# Reading a nanobody interface with ThiS

The starting design is a 124-residue nanobody (VHH) that has no reliably modelled position on its target, the bacterial thiamine biosynthesis protein ThiS. All structures and binding effects described here are computed, and none is measured.

Target sequence: MNRVNFKIYINGKEFIIKENTTLTQLIEKLDLGKKSFALAVNSEVIKKENFESFIILPHSKIEIISAVGGG

Starting nanobody: QVQLQQSGGGLVQAGGSLRLSCAASGRTFSIAAMGWFRQAPGKEREFVGGIRWSSGTTTYADSVRGRFTISRDDAKATVYLQMNSLKPEDTAVYYCATTQYLDRDLEDGRDVIWGQGTQVTVSS

A model of the two together, with the target as the first chain:
Amino acid sequence: MNRVNFKIYINGKEFIIKENTTLTQLIEKLDLGKKSFALAVNSEVIKKENFESFIILPHSKIEIISAVGGG
Amino acid sequence: QVQLQQSGGGLVQAGGSLRLSCAASGRTFSIAAMGWFRQAPGKEREFVGGIRWSSGTTTYADSVRGRFTISRDDAKATVYLQMNSLKPEDTAVYYCATTQYLDRDLEDGRDVIWGQGTQVTVSS
């Protein structure tokens, strides 16, 4: 099976993913599905409701920031 | 580029224990998964166990389950293999492996970066 893979950056660290990977799939691969966090792609905050439809592009810079509740 | 430096290994009597270490280094490197394979003389390299880096979830080959334990130290980018109740059948060259591919199962041995290998010899 031929797959096109490309580089992305998550919190400044280089990873490789396959084409047509959604943000939902990425969060699953990082085991973050049950955690609270904010996520930005190329400095644009992406709402969780849009993760399933967001296709990650080559060289995307993804920032994931854990929410720390102060109450 | 990710580079792997293995340490540990050696000669041990059956029933004994040994701990292997593998440190990953490199500028802006990432670890999607890390783990261990082994290769006995005349045999194919086989998966021993692995850990998904973000979650810490471990997976083991049936032949070592219950005897070997994988752990990690995130700050040192290091994976460990604690081998207990060693048997002569565990004699092999042990290879550390890592991947930057988020969609790979480490067990497949594809798109991995290998350590240099370390000999483990278990005498009866």
């Amino acid at each position: 099976m031929n797959r096109v893979n490309f580089k992305i950056y998550i919190n400044g660290k280089e990873f490789i993913i396959k084409e047509n990977t959604t943000l939902t799939q990425l969060i699953e691969k990082l085991d973050l599905g049950k955690k609270s966090f904010a996520l930005a792609v190329n400095s644009e905050v992406i709402k969780k409701e849009n993760f399933e439809s967001f296709i990650i592009l080559p060289h995307s810079k993804i920032e994931i920031i854990s929410a720390v509740g102060g109450g | 580029q990710v580079q792997l430096q293995q340490s540990g290994g050696g000669l041990v009597q059956a029933g004994g224990s040994l701990r292997l270490s593998c440190a990953a280094s490199g500028r802006t490197f990432s670890i999607a998964a890390m783990g261990w394979f082994r290769q006995a003389p005349g045999k194919e390299r086989e998966f021993v166990g692995g850990i998904r880096w973000s979650s810490g979830t471990t997976t083991y080959a049936d032949s070592v389950r219950g005897r070997f334990t994988i752990s990690r130290d995130d700050a040192k980018a290091t994976v460990y293999l604690q081998m207990n109740s060693l048997k002569p059948e565990d004699t092999a060259v042990y290879y550390c492996a890592t991947t930057q591919y988020l969609d790979r199962d480490l067990e497949d041995g594809r798109d991995v970066i290998w350590g240099q290998g370390t000999q483990v010899t278990v005498s009866s």

Numbering runs sequentially along each chain rather than following an antibody scheme. Replacements are always in the nanobody, and each design is compared with the current lead, initially the starting sequence.

## The three CDR loops

R52G, in CDR2, lowers predicted affinity. It removes a long, positive side chain, but neither version has a dependable pose, so contacts cannot explain the result.

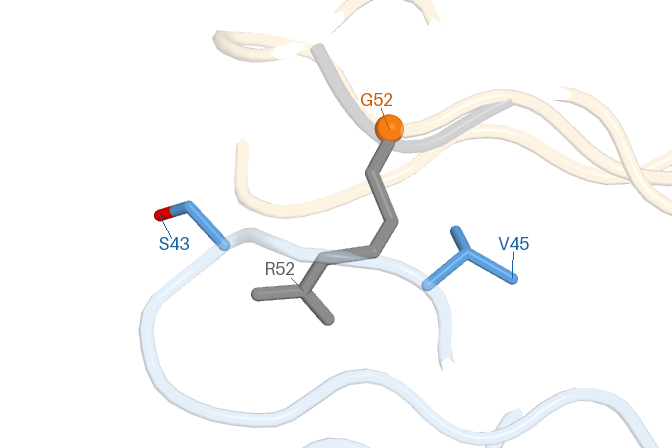
R52G near target S43 and V45, with the old binder laid onto the new pose (old side chain gray, new orange, target blue). In every panel, a dashed line is a polar contact in that particular model; the description keeps to bonds found in a majority of the models.

A32T+S54I, in CDR1 and CDR2, underperforms in silico. Both replacements add branched bulk, but the pose remains uncertain and neither can be singled out.

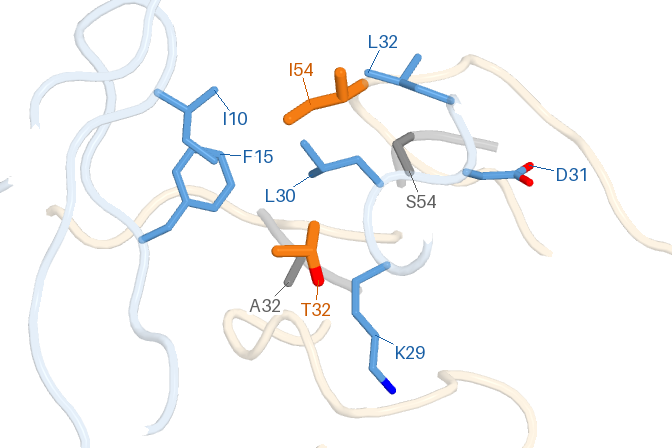
A32T+S54I with target F15, K29, L30 and D31.

With Q100N, in CDR3, predicted affinity rises sharply, and this design becomes the current lead. A defined pose appears, in which N100 rests against target I16 and forms a backbone-to-backbone hydrogen bond with it. Asparagine is one methylene shorter than glutamine, which may let the loop lie closer to the target's strand.

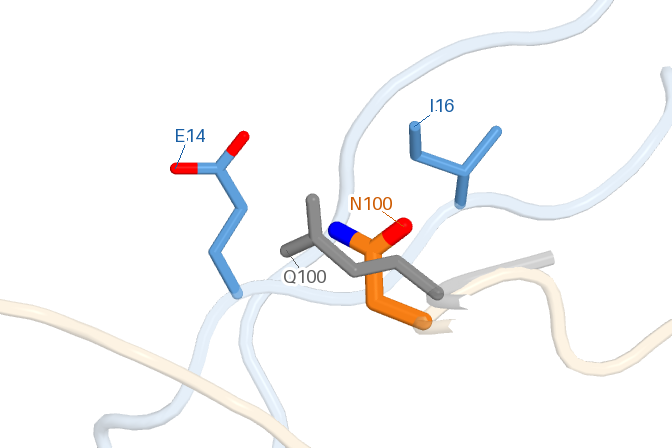
Q100N with target E14 and I16.

Y101L+D103N, also in CDR3, is predicted to bind much worse. In the lead, Y101 lies against target N5 and I16, while D103 hydrogen-bonds to the backbone of target K18 and forms a salt bridge with K29. The pose becomes uncertain, and losing either the aromatic ring or the negative charge could be responsible.

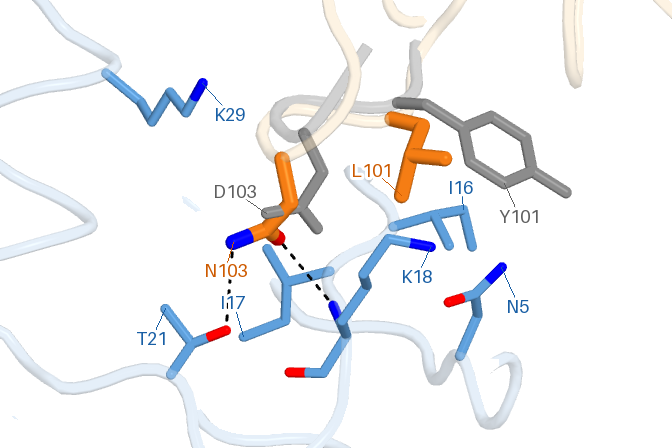
Y101L+D103N with target N5, I16, K18 and K29.

## Around target F15 and D31

T28M+T57S, in CDR1 and CDR2, ranks higher and is carried forward. Position 28 has no persistent target contact before or after, and S57 gives up the hydrogen bond that T57 made to target D31. These contacts do not account for the gain.

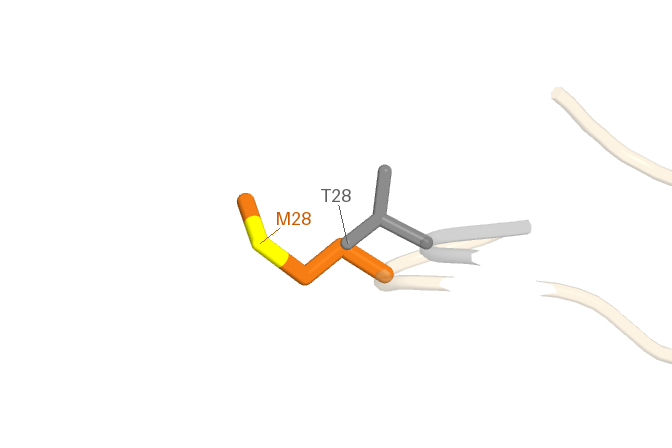
T28M, with no target residue close enough to draw.

Predicted affinity falls steeply with I31L in CDR1. Isoleucine and leucine both only graze target F15, so the contacts leave this unexplained. Moving the side-chain branch might alter the loop's own shape.

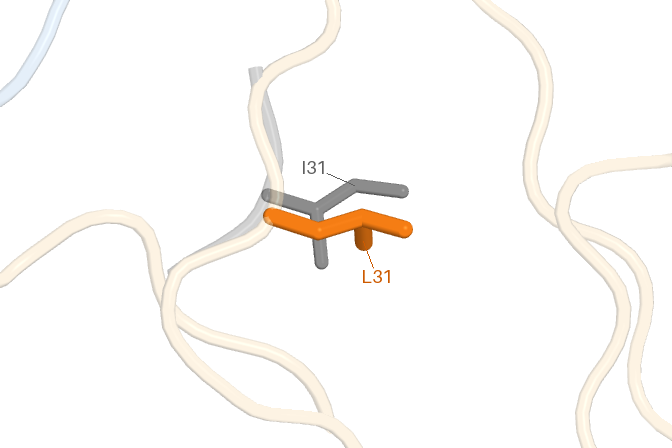
I31L, with no target residue close enough to draw.

S55Y+L102H, in CDR2 and CDR3, ranks far lower. In the lead, S55 touches target D31, and L102 nestles among target F15, I17 and L30 while its backbone bonds to I16. The new design has no reliable pose. Polar histidine plausibly suits that hydrophobic patch poorly, though the bulky tyrosine may also contribute.

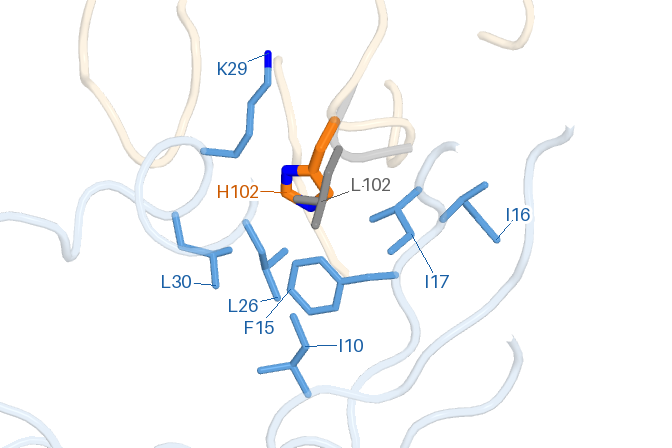
L102H with target F15, I16, I17 and L30.

R52K+D105T, in CDR2 and CDR3, is predicted to bind better and becomes the current lead. Where R52 only brushed target K29, K52 hydrogen-bonds to its backbone and forms a salt bridge with target D31. Nanobody S54 trades a bond to the backbone of target L30 for one to D31, and nanobody A32 loses contact with F15. Position 105 makes no lasting contact either way. Lysine's charge pairing is the likelier explanation, but the two replacements are not tested separately.

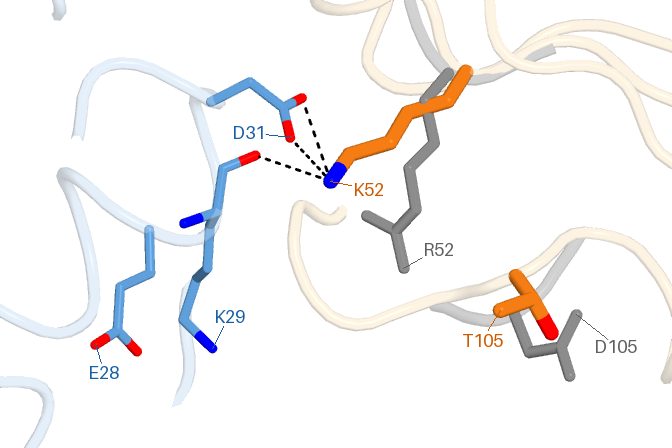
R52K+D105T with target E28, K29 and D31.

## The target helix and the loop beyond it

For L102V, in CDR3, predicted affinity is far lower. L102 reaches target F15 and I17 on the strand and K29 and L30 on the helix, whereas valine leaves the pose unresolved. Hydrophobicity alone seems insufficient, and leucine's length and shape probably matter for spanning this patch.

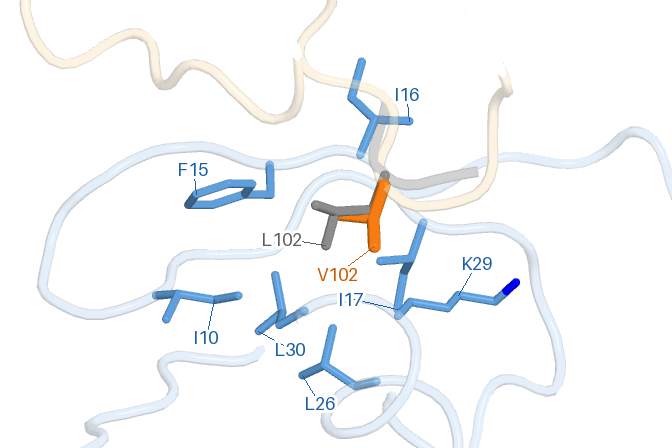
L102V with target F15, I17, K29 and L30.

S54R, in CDR2, underperforms by a wide margin in silico. Arginine still touches target L30 but loses serine's hydrogen bond to D31. Nanobody K52 also loses its bonds to target K29 and D31, and N100 its bond to E14. New contacts, including nanobody S55 with D31 and A32 with F15, do not compensate. A positive charge might seem to suit D31, but this large side chain appears to disturb the existing network.

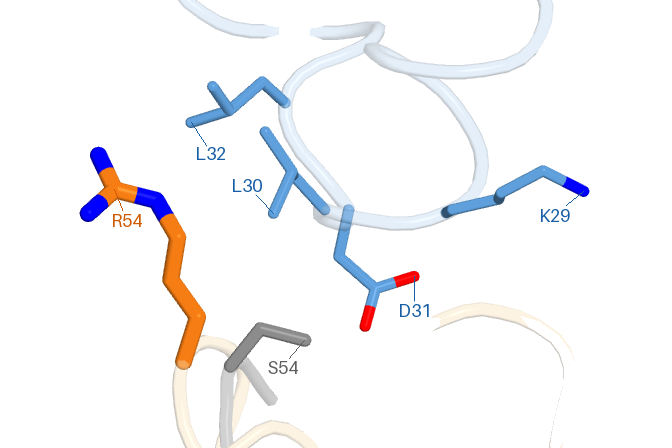
S54R with target K29, L30 and D31.

## CDR1 beside the target strand

S30N is predicted to bind considerably worse. Asparagine keeps serine's contacts with target K13 and F15 but drops its hydrogen bond to the backbone of E14. Nanobody M28 gains a backbone bond to E14, yet the larger residue at position 30 seems a poorer fit.

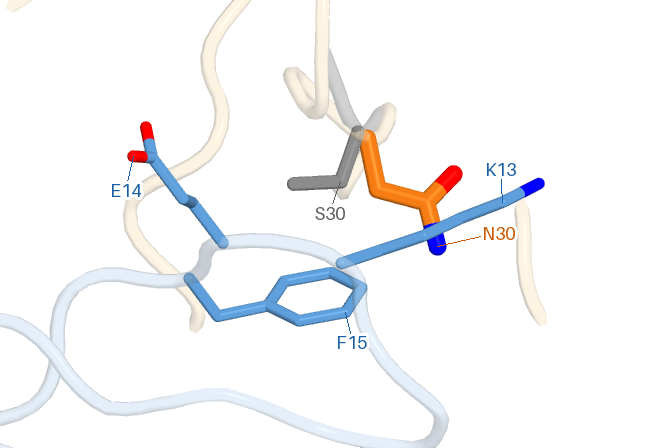
S30N with target K13, E14 and F15.

S30G raises predicted affinity substantially and becomes the current lead. The backbones of G30 and M28 both bond to the backbone of target E14, the backbone of nanobody R27 bonds to target K13, and A32 regains contact with F15. Having no side chain probably lets CDR1 settle against the strand. The M28 bond also appears with S30N, so it is unlikely to explain the gain alone.

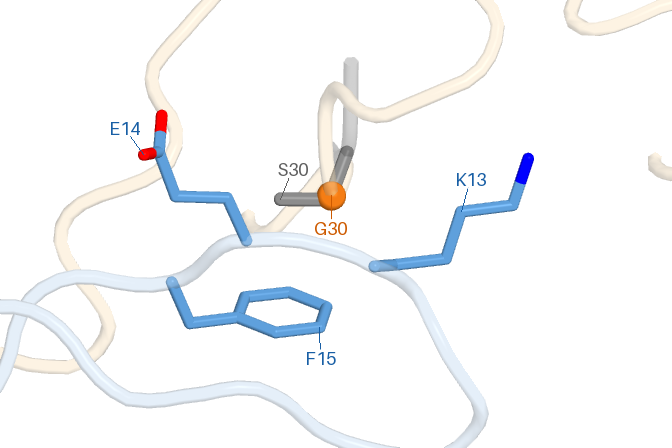
S30G with target K13, E14 and F15.

## CDR3 and its neighboring loops

R27N+N100F, in CDR1 and CDR3, ranks much lower. In the lead, R27 reaches target K13 through its backbone, while N100 bonds to the backbones of target E14 and I16 and touches F15. No dependable pose survives. Phenylalanine cannot supply asparagine's side-chain hydrogen bond, although R27N may share the blame.

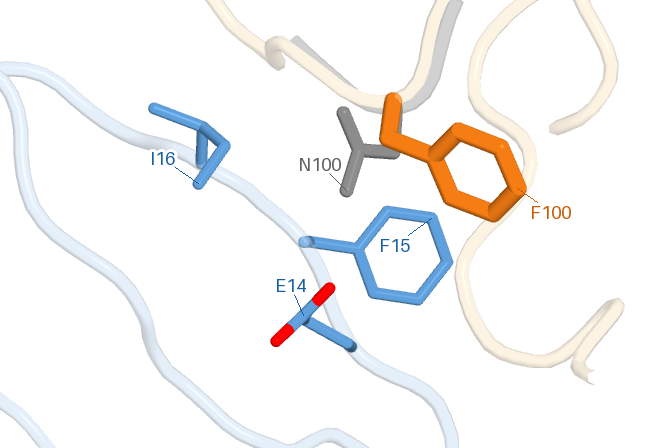
N100F laid onto the earlier design's pose, with target E14, F15 and I16.

With S54T+N100D, in CDR2 and CDR3, predicted affinity falls. T54 touches target L32 instead of L30 and loses the bond to D31, while K52 loses its bond to the K29 backbone. D100 keeps the backbone pairing with target I16 but not the bond to E14, consistent with aspartate lacking asparagine's amide donor. M28 gains contact with E14. Either replacement could cause the decline.

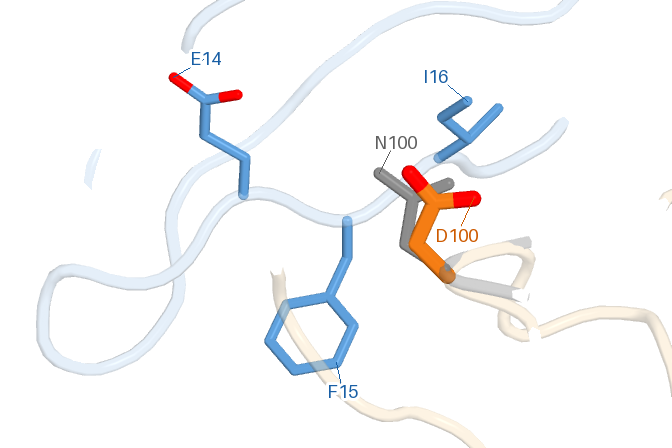
N100D with target E14, F15 and I16.

G30F, in CDR1, is predicted to bind far worse. Glycine's backbone pairing with target E14 gives way to an uncertain pose. Together with serine and asparagine, this suggests that there is little room for a side chain here.

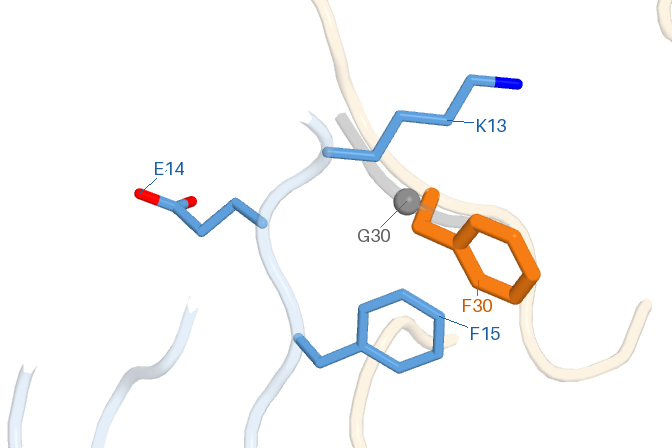
G30F with target K13, E14 and F15.

Predicted affinity is much lower for N100W in CDR3. Tryptophan lies against target E14 and I16 and keeps the backbone pairing with I16, while K52 gains close contact with D31. However, the hydrogen bond to E14 and the contact with F15 disappear. Across the variants at this position, a short, neutral amide appears to fit best.

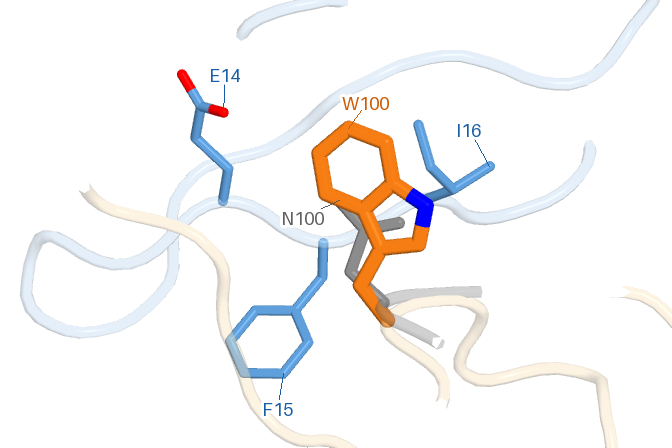
N100W with target E14, F15 and I16.

D103P, also in CDR3, underperforms heavily in silico. Aspartate sits between target K18 and K29, bonding to the backbone of the first and pairing with the charge of the second. With proline the pose is unresolved, plausibly because it removes the charge and constrains the loop.

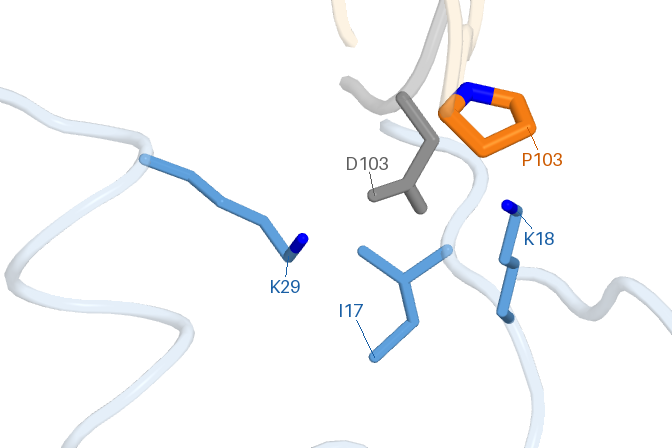
D103P laid onto the earlier design's pose, with target I17, K18 and K29.

## What ThiS wants from a binder

The best design carries T28M+S30G+R52K+T57S+Q100N+D105T. It is predicted to bind far better than the start, and its interface is modelled with confidence.

Final nanobody: QVQLQQSGGGLVQAGGSLRLSCAASGRMFGIAAMGWFRQAPGKEREFVGGIKWSSGSTTYADSVRGRFTISRDDAKATVYLQMNSLKPEDTAVYYCATTNYLDRTLEDGRDVIWGQGTQVTVSS

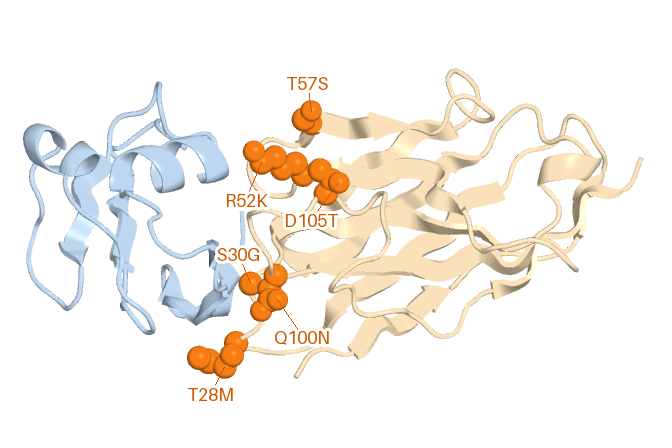
The final complex, with the target pale blue, the nanobody pale orange and side chains that differ from the start as orange spheres.

The predictions favor a binder that lays its backbone along the target strand from K13 to K18. In CDR1, positions 27, 28 and 30 provide backbone hydrogen bonds, with glycine preferred at 30 and isoleucine preferred over leucine at 31. In CDR3, they favor asparagine at 100 to bond with target E14, and leucine at 102 to cover the hydrophobic patch of target F15, I17 and L30. Y101 against target I16 and an acidic D103 beside target K29 look worth keeping, though only position 103 is changed alone.

Around target D31, the favored arrangement is lysine at nanobody position 52 with small serines at 54 and 55, although the evidence for 52 and 55 rests partly or wholly on paired replacements. The predictions argue against bulk at 30, 54 and 100, a shorter side chain at 102, and proline at 103.